# Designing a minibinder for an archaeal NusA-like factor

A phenylalanine sits in a loop near the start of the target chain, offering both an aromatic ring and a stretch of backbone to a partner. Beside it runs a helical surface that mixes greasy side chains with acidic ones. The target is an archaeal NusA-like transcription termination signal-binding factor, and the binder is a helical miniprotein of 63 residues.

Target sequence: MGKITFNADIIGLISLFETLTQAQVKDCVMREESLLFIVNENEIGKAVGKKGVNVRRLEDRLRKRIRVVEFNPDVSRFVRNLIMPYQAKSVIVEEGIITIIPDDHKSRGMLIGKNASILRFNESIVKRYFKDITEMKVV

Starting binder: SRGFTREEFEEIMEILRALRRGEIRELERLLRKLLEEFGKEGRTPEIARVIDEAIEEILEARR

The two are predicted to dock like this:
């Protein structure tokens, strides 16, 4: 028996997303007044739609901000997807620790967030799928 | 309710995906498997409600 991570409301949101977009969804996580949908590898185009039309339809239907992130089984590629629109010079993974080297000082601040809230949220998302990861940091 | 594990979520989504695609034999297979699993835990009404709610949202989205 695995760890409980889904409730009926989340499954309903995922089902609606899949019905409207035809993209397969791996997970949905609520953060404040937004929803983060993590879609299966190679599903991002269907999920977003031409010129973002599917995201707008979902935002109108759900009355919440929608973020869509593509899963990747390579943790460094997933981290790069997760931190968009910000980019990193490099994403280094050693002994369970992810180190993000930001492009510039502004990106560094945005990746960390107030009281490290953005960094800890992104770290929690990565740890949902990559069990060898113990820590994520920005230098 | 207790909620669902990732494995249970994936089983539920296989069913909903088969339903959307109209794959009746696959749907029958997946439902039989799911009802057997949740029936042993006494959770059949819970999963039926989740599926019913998802169907309603599918119908609304296709309006």
């Amino acid at each position: 028996m695995g760890k409980i991570t889904f409730n009926a409301d989340i499954i309903g949101l995922i089902s609606l997303f899949e019905t409207l977009t035809q993209a397969q969804v791996k997970d949905c996580v609520m953060r404040e007044e937004s929803l983060l949908f993590i879609v299966n590898e190679n599903e991002i185009g269907k999920a977003v739609g031409k010129k973002g039309v599917n995201v707008r339809r979902l935002e109108d239907r759900l009355r919440k901000r929608i973020r869509v992130v593509e899963f990747n089984p390579d943790v460094s590629r997933f981290v790069r997807n997760l931190i968009m629109p910000y980019q990193a010079k490099s994403v280094i993974v050693e002994e369970g620790i992810i180190t993000i080297i930001p492009d510039d000082h502004k990106s560094r601040g945005m990746l960390i967030g107030k009281n490290a809230s953005i960094l800890r949220f992104n770290e929690s998302i990565v740890k949902r799928y990559f069990k060898d990861i113990t820590e994520m940091k920005v230098v | 309710s207790r909620g669902f594990t990732r494995e249970e979520f994936e089983e539920i989504m296989e069913i909903l995906r088969a339903l959307r695609r109209g794959e009746i034999r696959e749907l029958e297979r997946l439902l039989r498997k799911l009802l057997e699993e949740f029936g042993k835990e006494g959770r059949t009404p819970e999963i039926a409600r989740v599926i019913d709610e998802a169907i309603e949202e599918i119908l609304e989205a296709r309006r």

Every structure and change in binding described here comes from a computer model judging predicted interfaces, with nothing measured.

At the start, the binder's opening loop lies along the target's Gly2 to Asn7. Binder helix 1 reaches from the target's Phe6 to Glu18, and helix 3 touches its Ala8, Thr19 and Arg61. Each variant is built on the best design so far and compared with it.

## The edges of the interface

What do Arg20Tyr and Arg49Ser do together? Predicted affinity holds steady, so the starting design stays. In helix 1, Arg20 lies against the target's Glu18 and Thr19 and forms a salt bridge with Glu18. Tyrosine trades this for a hydrogen bond to the target's Ser15, which the binder's Met13 now touches too, and these contacts may compensate. In helix 3, Ser49 gives up only a faint contact with the target's Ala8.

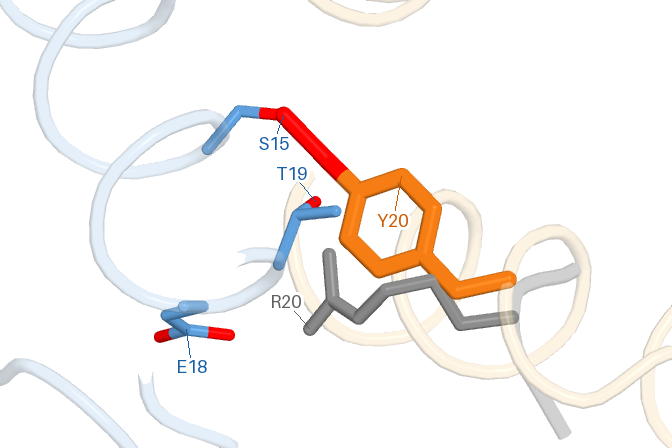
Arg20Tyr near the target's Ser15, Glu18 and Thr19, with the old side chain gray, the new one orange and target residues blue. Throughout, dashed lines are the polar contacts of just the one model drawn; the description keeps to bonds found in a majority of the models.

How do Arg2Phe and Glu60Tyr fare? They are about level by the score and are not kept. In the opening loop, Arg2 rests on the target's Ile4, whereas phenylalanine only grazes the target's Asn7 and Ala8. In helix 3, Tyr60 leans on the target's Arg61 in place of glutamate's salt bridge. An aromatic ring can be a reasonable partner for arginine, which may soften that loss.

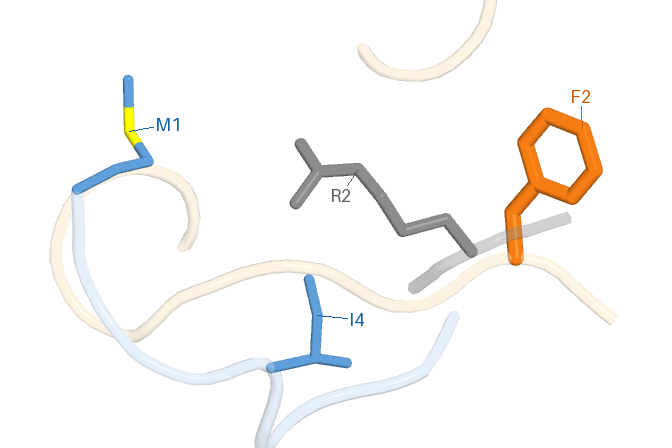
Arg2Phe with the target's Met1 and Ile4.

## The opening loop and helix 1

What happens with Phe4Leu and Arg6Ser? The variant underperforms in silico and is dropped. Phe4, in the opening loop, makes backbone hydrogen bonds with the target's Thr5 and Phe6 and nestles against Phe6, Asn7 and Ile11. Arg6, in helix 1, touches the target's Phe6, bonds to the Lys26 backbone and pairs with Asp27. The model cannot place the variant reliably, so its contacts are unknown and either change could be responsible.

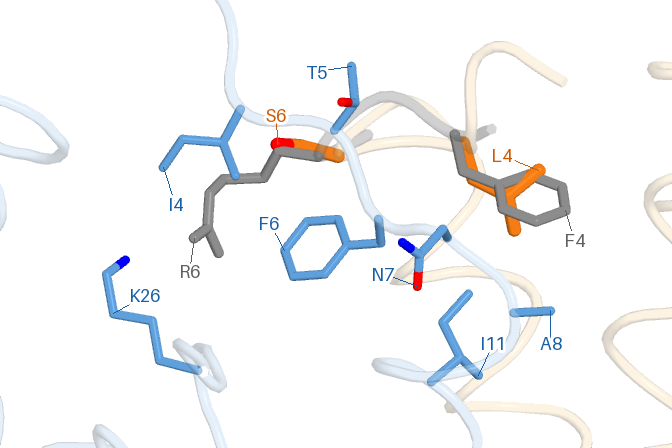
Phe4Leu and Arg6Ser near the target's Phe6, Ile11 and Lys26.

And if Phe4Leu comes with Arg17Glu? Predicted affinity falls steeply, again without a trustworthy placement. Arg17, in helix 1, forms a salt bridge with the target's Glu18, touches Gln24 and hydrogen-bonds to the Val25 backbone. Glutamate would bring a negative charge up to Glu18, a plausible penalty on top of any from the leucine.

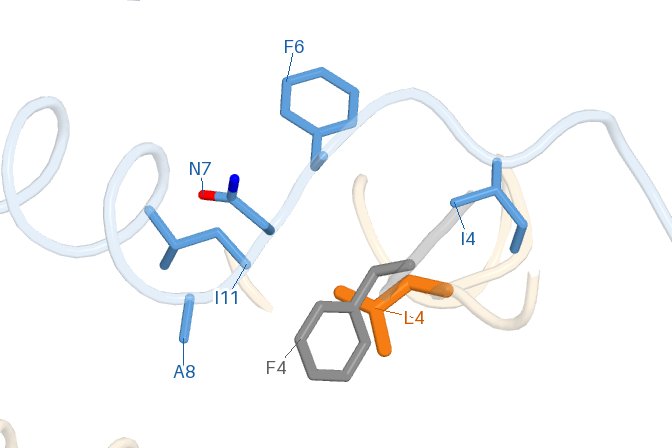
Phe4Leu near the target's Phe6 and Ile11, with the variant laid onto the earlier design's pose.

What about Phe4Leu with Arg49Gln? This is a large predicted loss, and the binding arrangement is uncertain. Arg49 only brushes the target's Ala8, and serine there was tolerated earlier. Suspicion therefore falls on Leu4, which may fit the target's Phe6 and Ile11 poorly, although it is never tested alone.

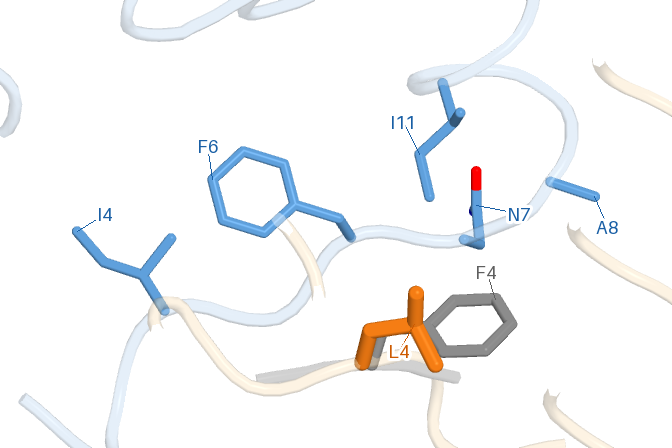
Phe4Leu among the target's Ile4, Phe6, Asn7, Ala8 and Ile11.

How does the binder respond to Ile12Arg and Arg20Tyr? The modelled interaction gets much weaker, and no dependable complex emerges. Ile12, in helix 1, makes a hydrophobic contact with the target's Ile11. Because Tyr20 appeared in a neutral variant, the likelier cause is the charged arginine in this greasy spot, where it could disturb the interface or the binder's own fold.

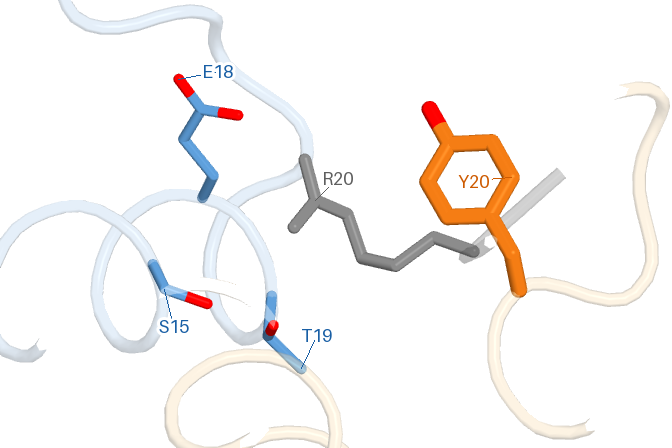
Arg20Tyr near the target's Ser15, Glu18 and Thr19, with the variant laid onto the earlier design's pose.

Where do Met13Gln and Glu60Asp lead? The pair is inferior by the score. Met13, in helix 1, lies on the target's Ile14 and Glu18, while the more polar glutamine only skims them and Ile11. The shorter Asp60 scarcely reaches the target's Arg61, losing the salt bridge. Elsewhere, the binder's Arg20 gains a hydrogen bond to the target's Ser15, and its Phe4 leaves the target's Asn7. Both changed positions loosen, so both may contribute.

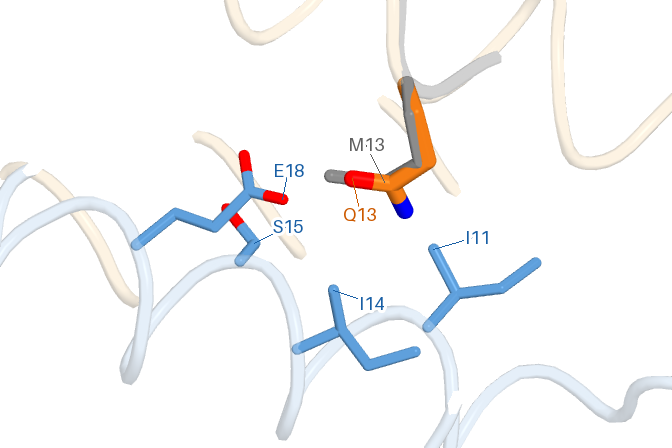
Met13Gln with the target's Ile11, Ile14, Ser15 and Glu18.

What comes of Phe4Val and Phe9Trp? The variant underperforms badly in silico, with no reliable placement. Phe9, in helix 1, sits among the target's Phe6, Ile11, Ile14 and Lys26. Tryptophan may crowd that pocket, and valine may leave too much space next door, but the two effects cannot be separated.

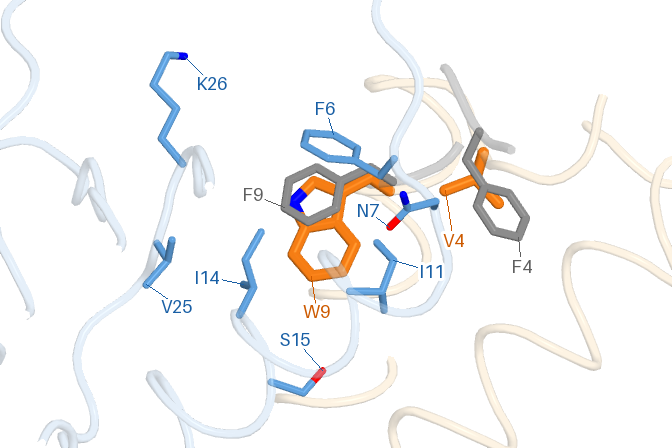
Phe9Trp and Phe4Val near the target's Phe6, Ile11, Ile14 and Lys26.

What is the effect of Arg17Glu with Arg20Ile? Predicted affinity falls sharply, and the model is unsure where the binder sits. Both original arginines pair with the target's Glu18. Replacing one with an acid and the other with a hydrocarbon probably turns attraction into repulsion.

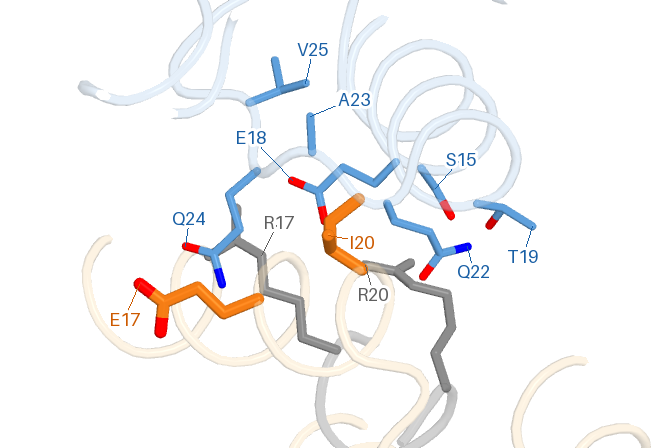
Arg20Ile and Arg17Glu near the target's Glu18, Thr19, Gln24 and Val25, with the variant laid onto the earlier design's pose.

How do Thr5Tyr and Arg6Thr compare? The modelled interaction is essentially unchanged, and the starting design remains the best design so far. In the opening loop, Thr5 touches the target's Gly2 and Lys3, while tyrosine covers the target's Lys3 and Thr5. Thr6 makes only glancing contact with the target's Ile4 and Phe6, losing arginine's bonds to Lys26 and Asp27. The binder's Phe4 also sheds its contacts with the target's Phe6 and Asn7 side chains and Thr5 backbone. Relief of repulsion between Arg6 and the target's Lys26 might help, but the contacts do not fully explain the tie.

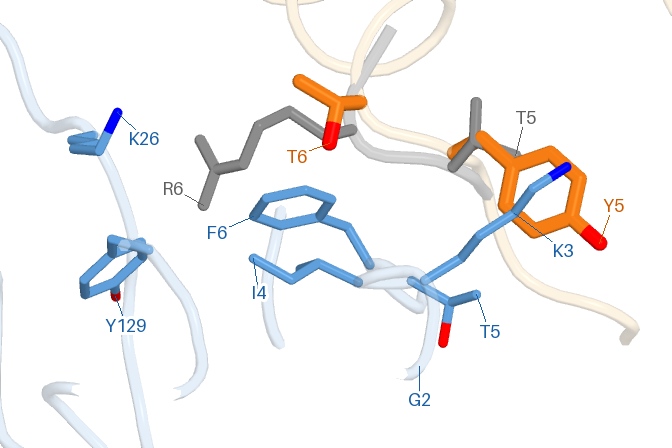
Thr5Tyr and Arg6Thr near the target's Lys3, Thr5, Phe6 and Lys26.

## Helix 3 and the loops

What follows from Arg49Ser and Glu53Arg? Predicted affinity rises, and both changes are carried forward. In helix 3, Glu53 has no lasting contact with the target, but arginine forms a salt bridge with its Asp9. Ser49 makes no lasting contact and previously appeared in a neutral pair. That makes the charge reversal at 53 the likelier source of the gain.

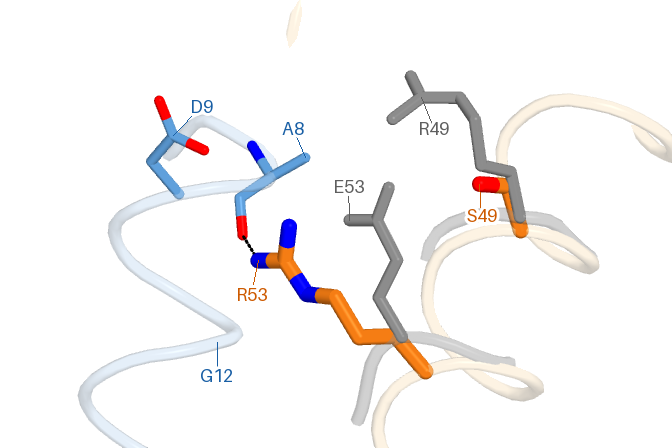
Glu53Arg and Arg49Ser near the target's Ala8, Asp9 and Gly12.

What do Phe4Ile and Glu23Asp bring? The variant outperforms in silico and becomes the best design so far. Ile4 keeps the backbone hydrogen bond to the target's Phe6 and side-chain contact with Phe6 and Ile11, though the bond to Thr5 lapses. Loop position 23 has no steady target contact either way. The binder's Ala54 gains a backbone hydrogen bond to the target's Ser15, while its Ile12 leaves the target's Ile11, suggesting a small shift in seating.

Isoleucine may offer a useful combination: more bulk than valine, and a branch close to the backbone that leucine lacks. The contacts do not establish this, and Asp23 could contribute indirectly.

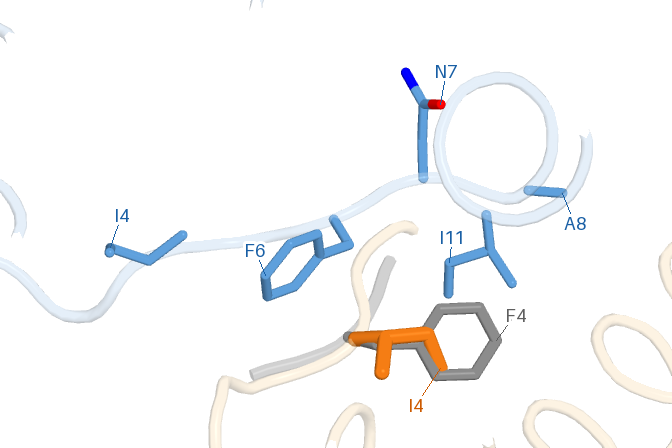
Phe4Ile among the target's Ile4, Phe6, Asn7, Ala8 and Ile11.

What happens on adding Gly3Tyr and Glu7Trp? The result is a large predicted loss, and neither is kept. In the opening loop, Gly3 grazes the target's Thr5 and Phe6, while tyrosine settles on Thr5. Position 7 in helix 1 has no steady target contact before or after, and the binder's Ile12 regains the target's Ile11. These contacts do not explain the loss, though the loop may need glycine's flexibility.

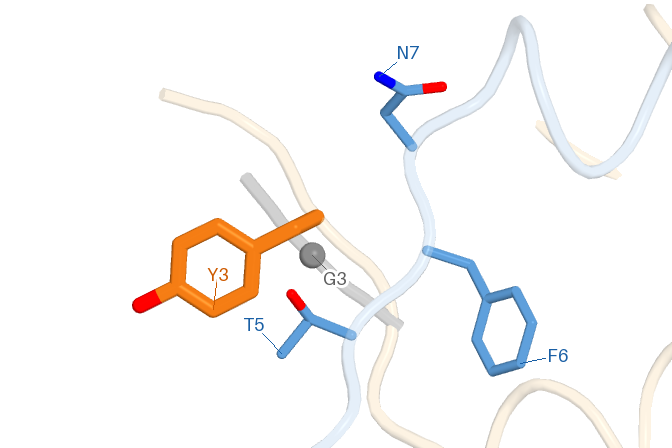
Gly3Tyr beside the target's Thr5, Phe6 and Asn7.

## Across the target's helical face

How do Phe9Leu and Ala61Leu turn out? The modelled interaction gets weaker, so both are discarded. Leu9 still meets the target's Phe6, Ile11 and Ile14 but no longer reaches Lys26. In helix 3, Ala61 touches the target's Thr19 and Leu20, and leucine adds Leu16. However, the hydrogen bonds from the binder's Arg17 and Ala54 to the target's Val25 and Ser15 disappear, and the binder's Arg6 nears the target's like-charged Arg128. A smaller residue at 9 and a larger one at 61 may together tilt the binder.

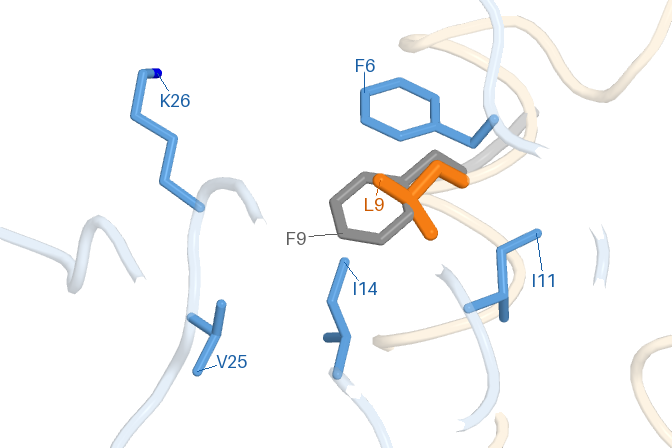
Phe9Leu near the target's Phe6, Ile11, Ile14 and Lys26.

What about Gly3Arg with Arg20Met? Predicted affinity falls, and the pair is set aside. Arg3 rests on the target's Thr5, and the binder's Glu7 picks up the target's Met1. Met20 keeps the target's Thr19 but loses Glu18, without the Ser15 hydrogen bond that tyrosine made. The binder's Met13 also leaves the target's Glu18, and its Ala54 loses the bond to Ser15. Lost polar contacts and a stiffer loop are both plausible causes.

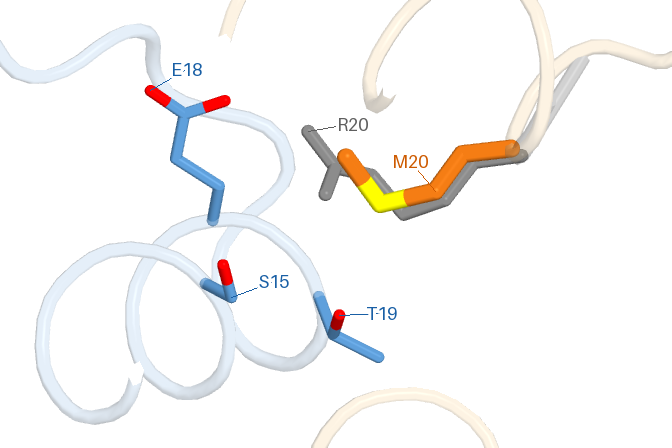
Arg20Met near the target's Ser15, Glu18 and Thr19.

What do Ser49Arg and Glu57Lys do in helix 3? They give a predicted gain and are kept. The restored Arg49 has no steady target contact. Glu57 lies over the target's Gly12, and lysine extends that contact to Leu16, probably using its long hydrocarbon stem. Both changes add positive charge, which may suit a face bearing the target's Asp9 and Glu18, so neither can take sole credit.

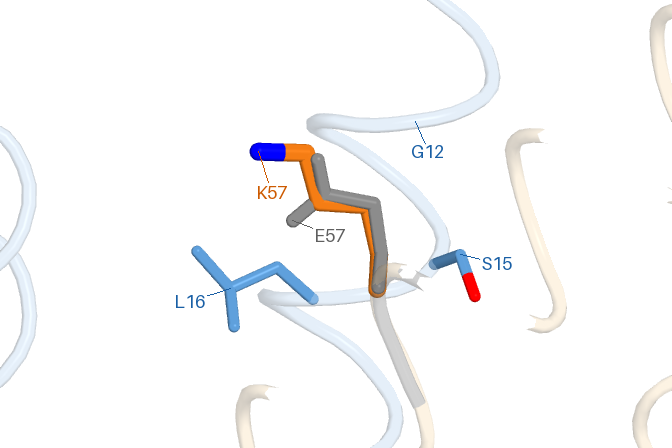
Glu57Lys with the target's Gly12, Ser15 and Leu16.

## The whole interface

That variant is the overall best. It differs from the start by Phe4Ile, Glu23Asp, Glu53Arg and Glu57Lys, is far superior by the score, and has a confidently predicted interface.

Final binder: SRGITREEFEEIMEILRALRRGDIRELERLLRKLLEEFGKEGRTPEIARVIDRAIEKILEARR

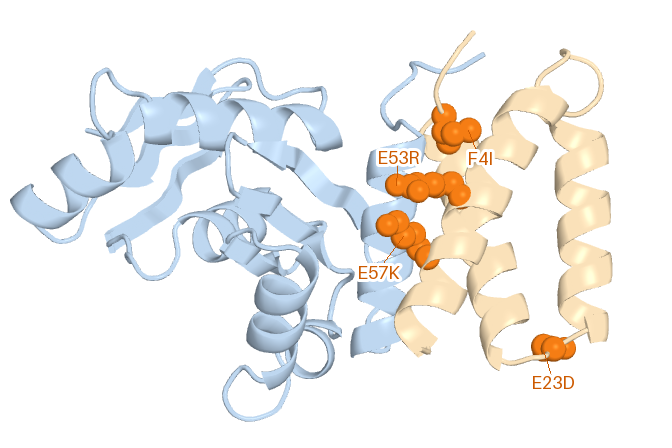
The final complex, with the target pale blue, the binder pale orange and side chains that differ from the start as orange spheres.

The predictions favor a closely fitted hydrophobic patch over the target's Phe6, Ile11 and Ile14. The binder supplies it with Ile4, Phe9, Met13 and Val50, while the backbone at position 4 pairs with the target's Thr5 and Phe6. Shape appears to matter: variants with leucine or valine at 4, or leucine or tryptophan at 9, all score lower, though always alongside another change.

Around that patch, the predictions favor arginines facing the target's acids: binder position 53 for Asp9, and 17 and 20 for Glu18. Arg6 pairs with the target's Asp27, although positions 6 and 20 each tolerate a replacement in one variant. Along helix 3, the favored design lays Lys57 over the target's Gly12 and Leu16, with small alanines at 54 and 61 against its Ser15 and Thr19. The predictions caution against an acid at binder position 17, arginine at 12, glutamine at 13 and large side chains in place of Gly3.